# Side-chain chemistry at a minibinder interface with a nucleotidyl transferase domain

A binder to this site has to cover exposed hydrophobic side chains while accommodating both acidic and basic groups close by. The target is a polymerase nucleotidyl transferase domain-containing protein from Actinomycetes, and the binder is a helical miniprotein of 63 residues. All structures and binding outcomes described here are computed predictions, not measurements.

Target sequence: MSGPEQPGRPSPRRIAEVDAFVQRIARWAADRADIVGLLLVGSFARDTAGPDSDVDIVLLTTDEPRYLDGAWAVDLRLGRLVRTRSWGPITELRYATASGLEVEMGIGSPGWAATDPVDPGTHRVVTDGARVLHDPAGMLAELLAACHAEGRRRT

Starting binder sequence: FELTEEELRAIRRAMREERGAKRLLERIAERTGHAFFFRSYIKRLEKGDSPRDVLREVYRIFT

The predicted pose of the binder on its target:
């Protein structure tokens, strides 16, 4: 008898909901000069999401305090802030949307994506699987390239 | 960054005993200042993933 079974994939409705959110946040970020990067991480970035998977995004900003209250989340229809948690350079805000989809927004400074050297936690997240959603200066593209080059050299 | 010999021994013990994994990684994250590195491992433990599997992955990184 195998262990707990994965119930399968997200419903088509949930997939469409996540796709719509991804497009919405990218458009929203494009209007904000302080946002220098958006990176989708976690199971949706790896295409391994299940029915209960949350959306996990890193938001890099030059004005972190702007994102530590709830006012900005109304524009994105993120719903209720459930939890705030700290992970070193990233402040994680977890939201519960009206549909039951949960979204974790990791707020950090541009330094999180530095490539000289790449932070070990950043490297882990990128090499596990990440998708660039917003990158006006090419900073995230450079980060991904740096992580890929390091991986190949070590292998 | 590195883990201390004591931390590596504690990881091996926690793998064998299959208890205390989350608290151990939290203490290591605090000592090293690399909490974000340990985020995914700690969250996997919170979701009920195998402590042995999670700790084995961490151990291999530092040995």
């Amino acid at each position: 008898m195998s262990g707990p079974e994965q119930p399968g994939r997200p419903s088509p409705r949930r997939i469409a909901e996540v796709d719509a959110f991804v497009q919405r946040i990218a458009r929203w970020a494009a209007d904000r000069a302080d946002i220098v990067g958006l990176l989708l991480v976690g199971s949706f970035a790896r295409d391994t999401a299940g029915p209960d998977s949350d959306v996990d995004i890193v938001l890099l900003t030059t004005d972190e305090p702007r994102y530590l209250d709830g006012a900005w989340a109304v524009d994105l229809r993120l719903g209720r802030l459930v939890r705030t948690r700290s992970w070193g350079p990233i402040t994680e805000l977890r939201y519960a949307t009206a549909s039951g989809l949960e979204v974790e927004m990791g707020i950090g400074s541009p330094g999180w994506a530095a490539t000289d050297p790449v932070d070990p936690g950043t490297h882990r997240v990128v090499t596990d699987g990440a998708r660039v959603l917003h990158d006006p200066a090419g900073m995230l593209a450079e980060l991904l390239a740096a992580c890929h080059a390091e991986g190949r050299r070590r292998t | 960054f590195e883990l201390t010999e004591e931390e590596l021994r504690a990881i091996r013990r926690a793998m064998r005993e299959e208890r205390g994994a989350k608290r151990l990684l939290e203490r290591i994250a605090e000592r090293t200042g690399h909490a974000f590195f340990f985020r995914s491992y700690i969250k996997r433990l919170e979701k009920g993933d195998s402590p042995r599997d999670v700790l084995r992955e961490v151990y291999r990184i530092f040995t």

The starting binder docks mainly through helix 3. Its A35, F36 and I42 lie against target W87, its R39 and K43 face an acidic patch formed by target D56, E92 and E104, and its E46 pairs with target R85. Every edit is in the binder, and each mutant is compared with its parent, the best design up to that point.

## Helix 3 and the preceding loop

H34W/F37D changes a loop histidine that rests on target P120 and a helix 3 phenylalanine that covers target P120 and G121. Predicted binding is weaker, and the parent is kept. The mutant cannot be placed reliably on the target. Aspartate is probably a poor cover for a proline and glycine surface, although the bulkier tryptophan may also contribute.

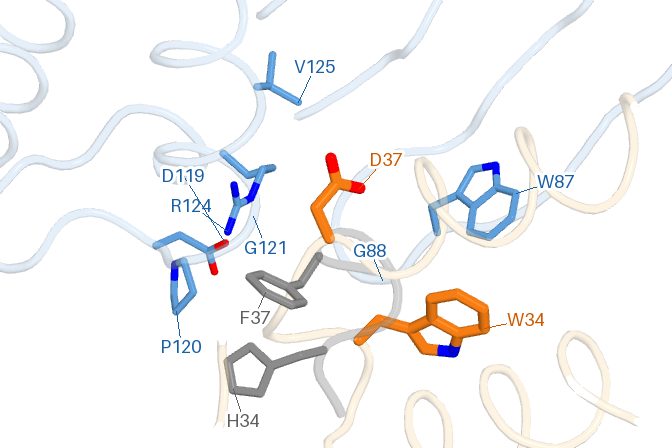
H34W/F37D laid onto the parent's pose near target P120 and G121, with old side chains in gray, new ones in orange and target residues in blue. Only one of the repeated predictions is pictured each time, with dashes for its possible hydrogen bonds; a bond that most other predictions lack is treated as absent in the text.

In Y41L/K43P, the original tyrosine only grazes target R124, while the lysine lies on target W87 and forms salt bridges with target E92 and E104. The modelled interface deteriorates, and no dependable pose emerges. Proline removes a positive charge and a backbone hydrogen-bond donor, so it may both forfeit the salt bridges and distort helix 3.

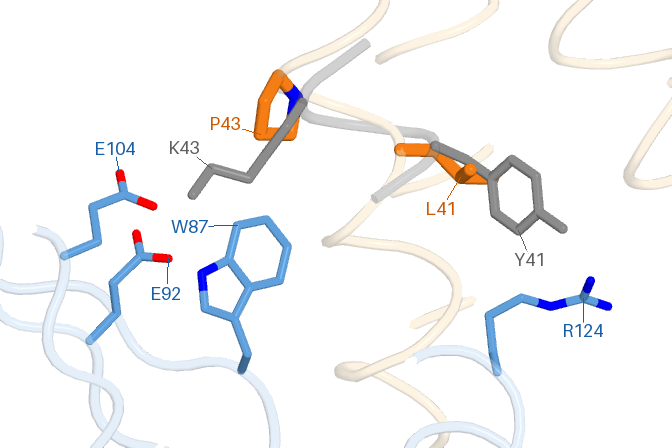
Y41L/K43P laid onto the parent's pose, with target W87, E92, E104 and R124.

E6R/Y41D replaces a helix 1 glutamate that has no persistent target contact, along with the same tyrosine beside target R124. Predicted binding is much stronger, and both edits pass into the new parent. Binder D41 forms a salt bridge with target R124, which also gains a hydrogen bond to the backbone of binder F37 and packing from binder I61. Because binder R6 stays out of contact, the aspartate is the likelier cause, though the edits are not tested separately.

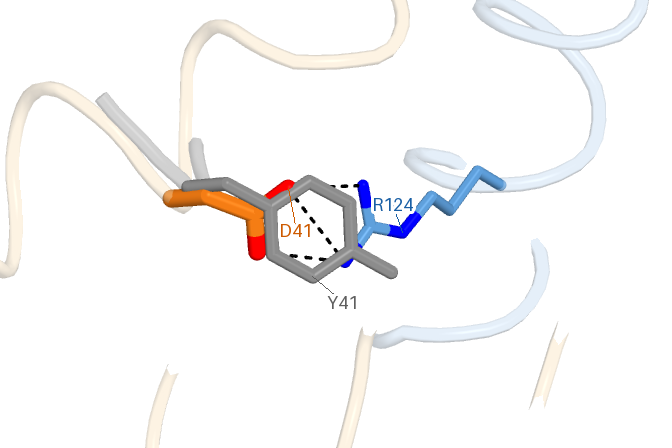
Y41D beside target R124.

F36M/R39W alters the middle of the interface. Binder F36 sits in a pocket lined by target W87, P89, I90, W112, G121 and V125, and binder R39 lies on target W87 while pairing with the acidic patch. This mutant has weaker predicted binding and is set aside. Methionine no longer reaches target P89 or W112, and tryptophan contacts target V41, D56, W87 and V125 without ion pairing. New salt bridges from binder K43 and K47 to target D56 and D54, respectively, apparently do not compensate.

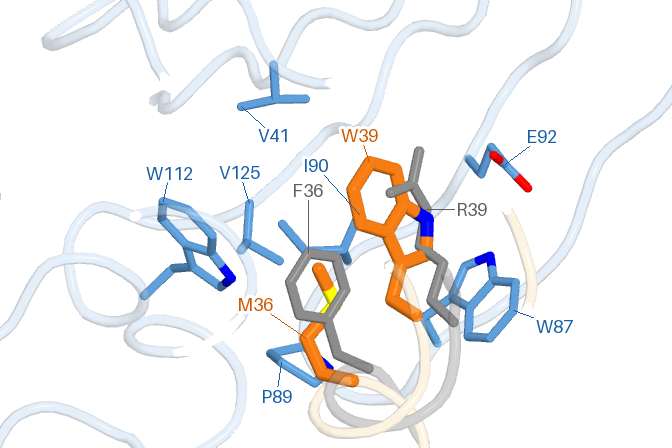
F36M/R39W among target V41, W87, P89, I90, E92, W112 and V125.

## The flank around target R124 and P120

F38D/D41W exchanges a phenylalanine that brushes target R124 and the aspartate paired with that arginine. The modelled interface deteriorates sharply, leaving no trustworthy pose. Tryptophan cannot form the salt bridge, and a carboxylate at binder position 38 seems to be no substitute. Removing the phenylalanine could also disturb the binder's own packing.

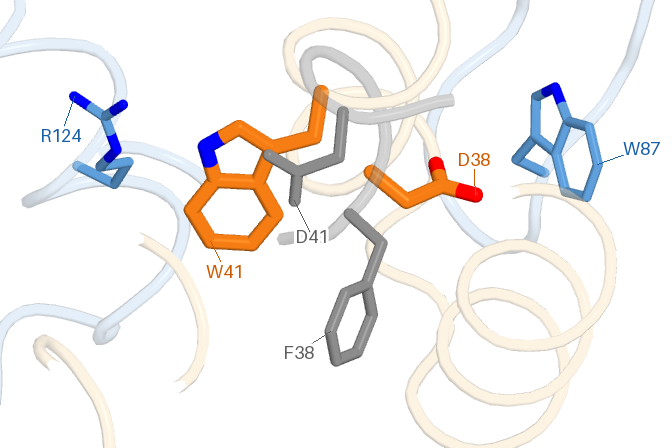
F38D/D41W with target W87 and R124.

R39I/D41E acts on both charged sides of helix 3, where the arginine engages the target's acidic patch and the aspartate engages target R124. Predicted binding is much weaker. Isoleucine retains contact only with target W87. Glutamate preserves the salt bridge, but binder I61 loses its packing on target R124. The missing positive charge is a plausible cause, and the longer acid may add to the cost.

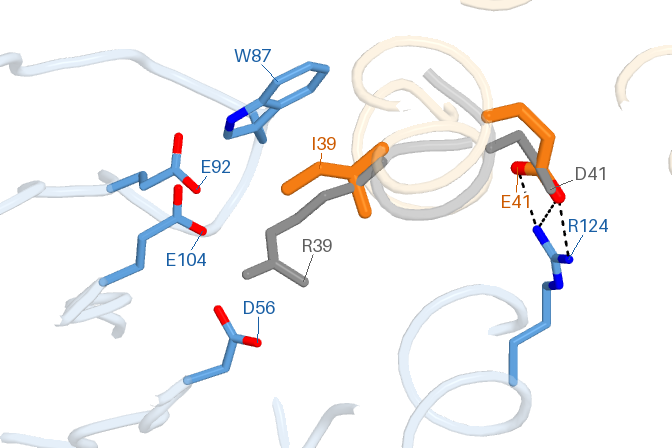
R39I/D41E with target D56, W87, E92, E104 and R124.

D41E/I61Y edits two partners of target R124: the aspartate paired with it and the helix 4 isoleucine lying against it. The result is a large deterioration of the modelled interface. Glutamate again keeps the salt bridge, while tyrosine contacts target R154 instead. Charge pairing alone thus appears insufficient, and the length of the acid, the packing beside it, or both may matter.

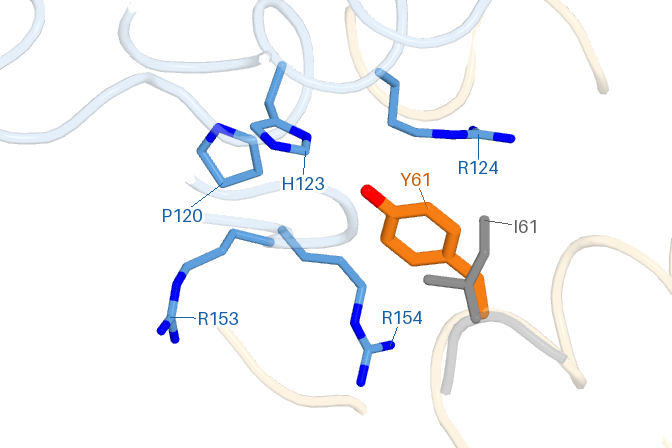
I61Y with target P120, H123, R124, R153 and R154.

F1L/E18G replaces the N-terminal phenylalanine, which rests on target P120, and a loop glutamate with no lasting target contact. The modelled interface improves, and this mutant becomes the parent. Leucine still rests on the proline and glycine makes no steady contact, so the contacts do not explain the gain, nor can either edit be credited alone.

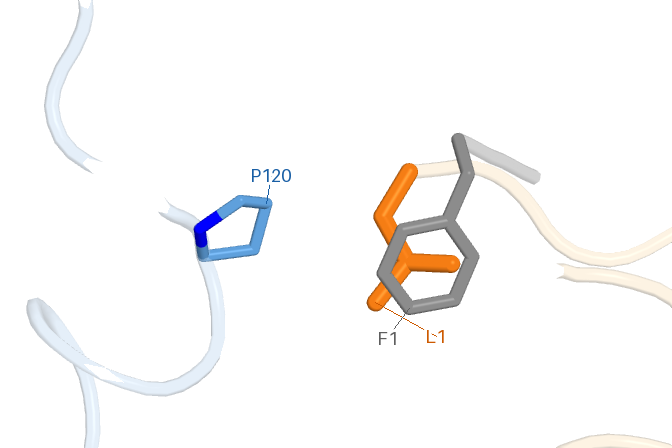
F1L beside target P120.

In F38M/D41Y, methionine replaces the phenylalanine at the fringe of target R124, and the aspartate paired with that arginine reverts to tyrosine. Binding is predicted to be far weaker, so the parent stands. The binder's placement becomes uncertain. This fits a role for the aspartate's salt bridge, although the methionine may carry its own penalty.

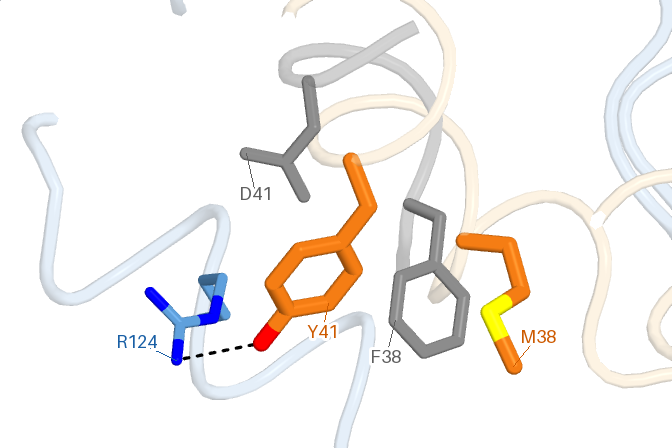
F38M/D41Y beside target R124.

F37I/D41M removes the same aspartate together with binder F37, which covers target P120, G121 and R124 and hydrogen-bonds to the arginine through its backbone. The modelled interface deteriorates greatly, and no reliable pose is found. Target R124 would lose both its counter-charge and an aromatic neighbour, which may leave this flank poorly anchored.

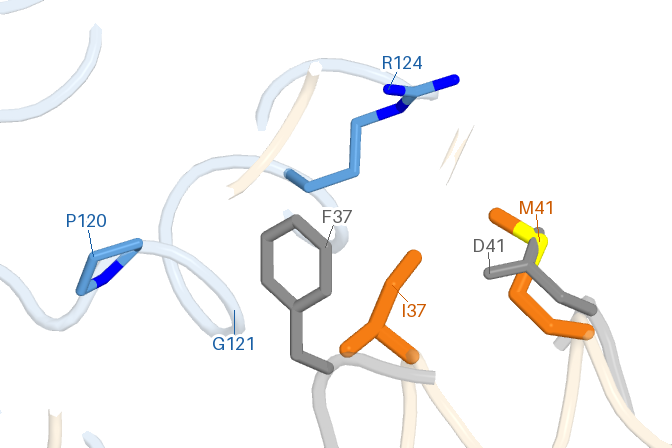
F37I/D41M with target P120, G121 and R124.

## The hydrophobic pocket and the acidic patch

H34N/F36W shrinks the loop residue on target P120 and enlarges the ring in the pocket by target W87 and W112. Much weaker predicted binding follows. Asparagine scarcely reaches the proline, whereas tryptophan keeps the pocket contacts and extends to target V58 and P89. Wider contact need not mean a better fit: the indole may crowd the pocket, or the lost loop packing may outweigh any benefit.

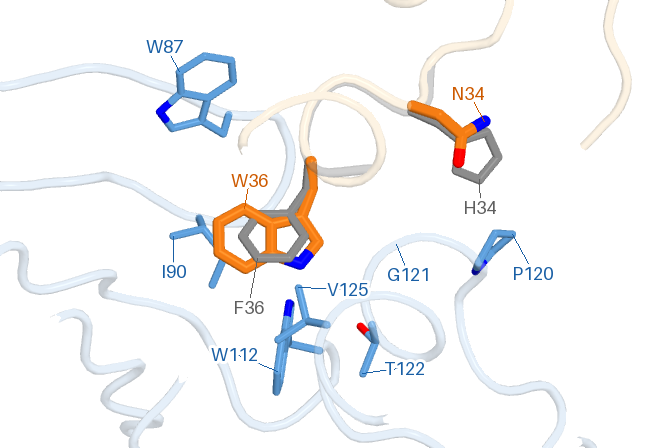
H34N/F36W among target W87, I90, W112, P120, G121 and V125.

L1F/R39K restores phenylalanine in place of the leucine on target P120 and substitutes lysine for the arginine spanning target D56, E92 and E104. Predicted binding is weaker. The proline contact persists, and lysine still lies on target W87 but pairs only with target E104. Arginine's broad guanidinium group probably serves clustered carboxylates better than an amine does, though the reversion may share the blame.

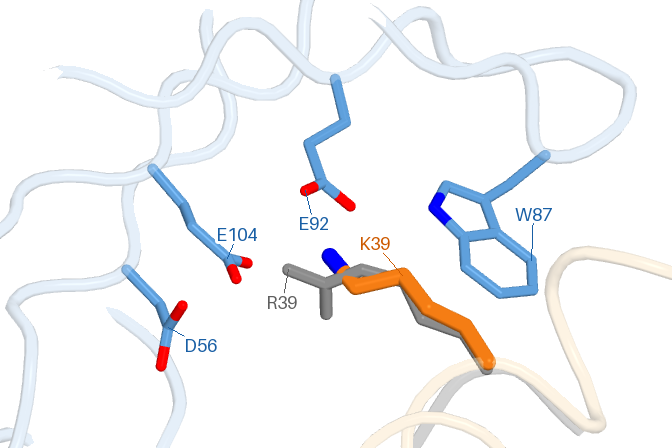
R39K with target D56, W87, E92 and E104.

I42L/K43D changes two residues lying against target W87, of which the lysine also pairs with target E92 and E104 despite sitting near target R94. The modelled interface deteriorates severely. The binder shifts position, leucine has no stable target contact, and aspartate ends up close to target D56. Repulsion from the acidic patch is a likely cause, compounded by lost packing on the tryptophan.

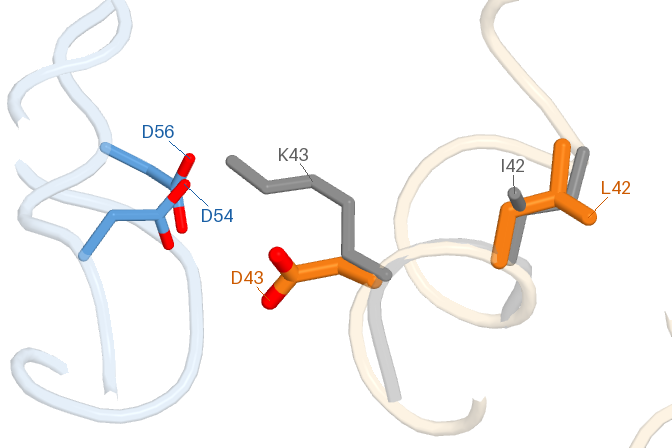
I42L/K43D near target D54 and D56, with the parent laid onto the mutant's pose.

R39Y/E46D replaces the arginine at the acidic patch and shortens the glutamate paired with target R85. Predicted binding weakens substantially. Tyrosine lies on target W87 and hydrogen-bonds to target E104, while aspartate hardly reaches target R85, which pairs with binder E26 instead. Binder K43 trades target W87 and E92 for target D56. A neutral hydrogen bond and rearranged ion pairs appear not to replace the original network.

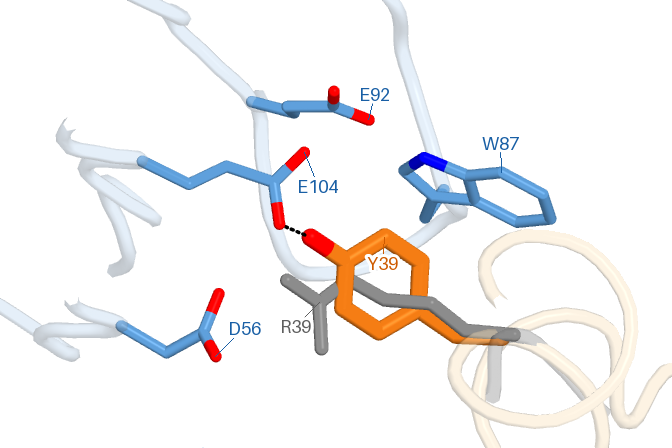
R39Y with target D56, W87, E92 and E104.

F36Q/E46S puts neutral polar side chains in place of the pocket phenylalanine and the glutamate partner of target R85. Here the modelled interface deteriorates. Glutamine hydrogen-bonds to target W112 and touches target P89, G121 and V125, but gives up target W87 and I90. Serine makes no steady contact, and binder K43 leaves target W87. Reduced hydrophobic burial and the missing salt bridge probably both count.

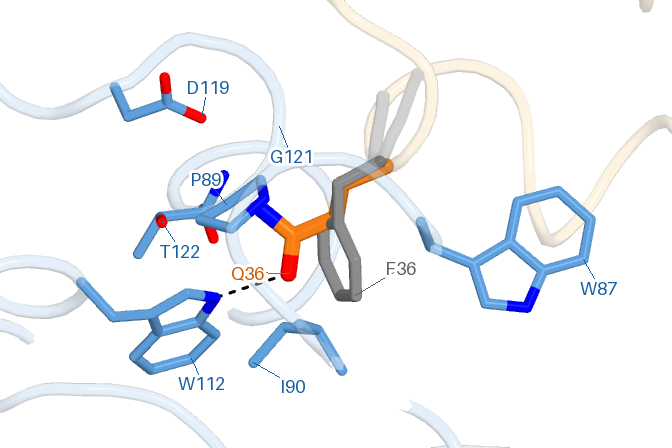
F36Q among target W87, P89, I90, W112 and G121.

## The rim of the interface and its neighbours

F37I/R39K combines edits to the ring over target P120, G121 and R124 and to the arginine at the acidic patch. Predicted binding is far weaker. Isoleucine keeps the backbone hydrogen bond to target R124 but no longer packs against it. Lysine pairs with target D56, E92 and E104 this time, yet both it and binder K43 lose target W87, and binder F36 loses target G121. The parent's side chains thus seem to supply packing that charge alone cannot replace.

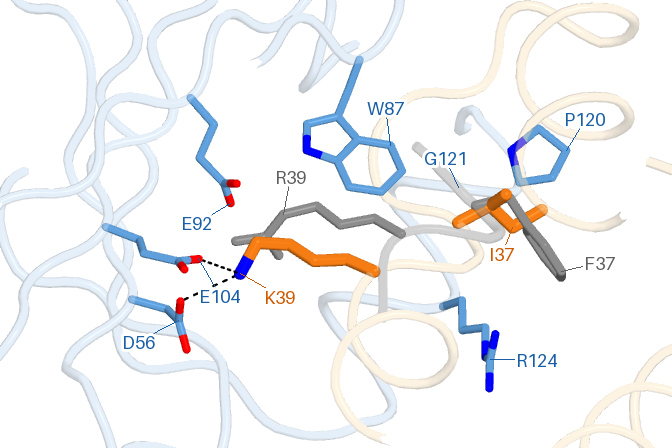
F37I/R39K with target D56, W87, E92, E104, P120, G121 and R124.

F37T/S40E changes that same ring and a serine in marginal contact with target R124. The modelled interface deteriorates markedly. Threonine stays on target P120 and G121 and hydrogen-bonds to the glycine backbone, but loses target R124, while glutamate finds no steady partner. A new backbone hydrogen bond joins binder F36 to target W87. These polar gains probably fall short of what the aromatic ring provides.

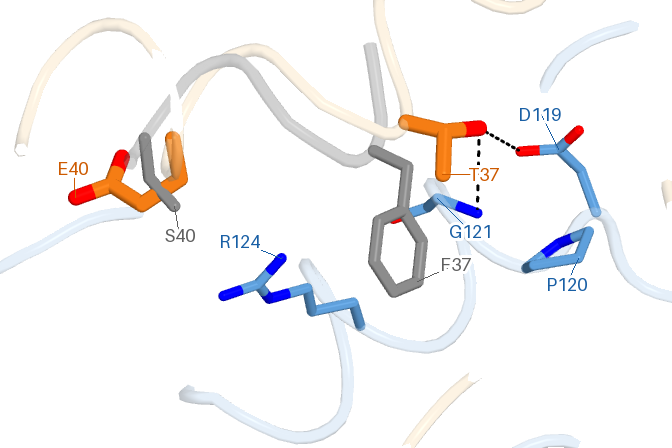
F37T/S40E with target D119, P120, G121 and R124.

L1F/S40N replaces the leucine on target P120 and the serine that skims target R124. This mutant is predicted to bind much more weakly. Phenylalanine keeps the proline contact, and asparagine has no persistent one, which explains little. Since L1F/R39K suffers less, S40N may be the costlier edit, perhaps because the position suits a small side chain.

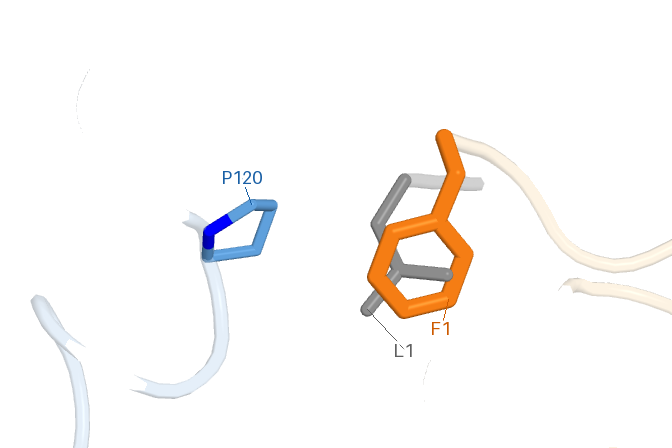
L1F beside target P120.

H34I/E46W introduces hydrophobic residues in place of the histidine on target P120 and the glutamate paired with target R85. The modelled interface deteriorates greatly. Isoleucine loses the proline, and tryptophan lies against the arginine without balancing its charge. Binder F36 also loses target G121, and binder K43 leaves target W87 while gaining a salt bridge to target D56, suggesting that edits at the rim can loosen central packing.

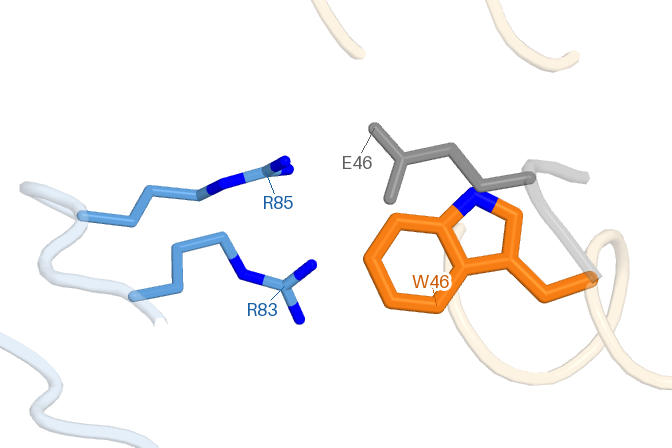
E46W with target R83 and R85.

## The whole interface

The best design overall is F1L/E6R/E18G/Y41D. Its interface is modelled with confidence, and its predicted binding is much stronger than that of the starting binder.

Final binder sequence: LELTERELRAIRRAMREGRGAKRLLERIAERTGHAFFFRSDIKRLEKGDSPRDVLREVYRIFT

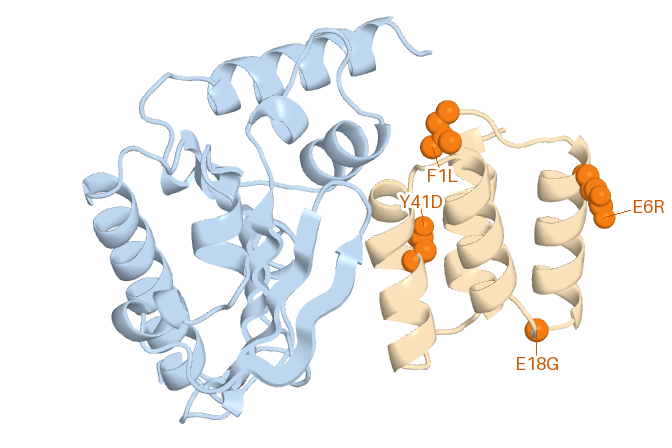
The whole final complex, with the target in pale blue, the binder in pale orange and side chains that differ from the start as orange spheres.

The predictions favor a helix with a hydrophobic centre and complementary charges around it. In the centre, they favor phenylalanine at binder position 36 for the pocket by target W87, I90 and W112, and another at position 37 over target P120, G121 and R124. Binder A35 and I42 add cover for target W87, and binder L1 and H34 do so for target P120. Around this centre, the favored arrangement has binder R39 and K43 crossing target W87 to reach the acidic patch, binder E46 reaching target R85, and a short acid, binder D41, pairing with target R124 alongside binder I61.

Because the edits come in pairs, preferences at single positions remain inferences. With that limit, the predictions argue against removing or reversing these charges, putting proline in helix 3, resizing the central phenylalanines or making them polar, and enlarging binder S40. Even mutants carrying the conservative R39K or D41E have weaker predicted binding, so this target appears to favor side chains that match it in length and shape as well as charge.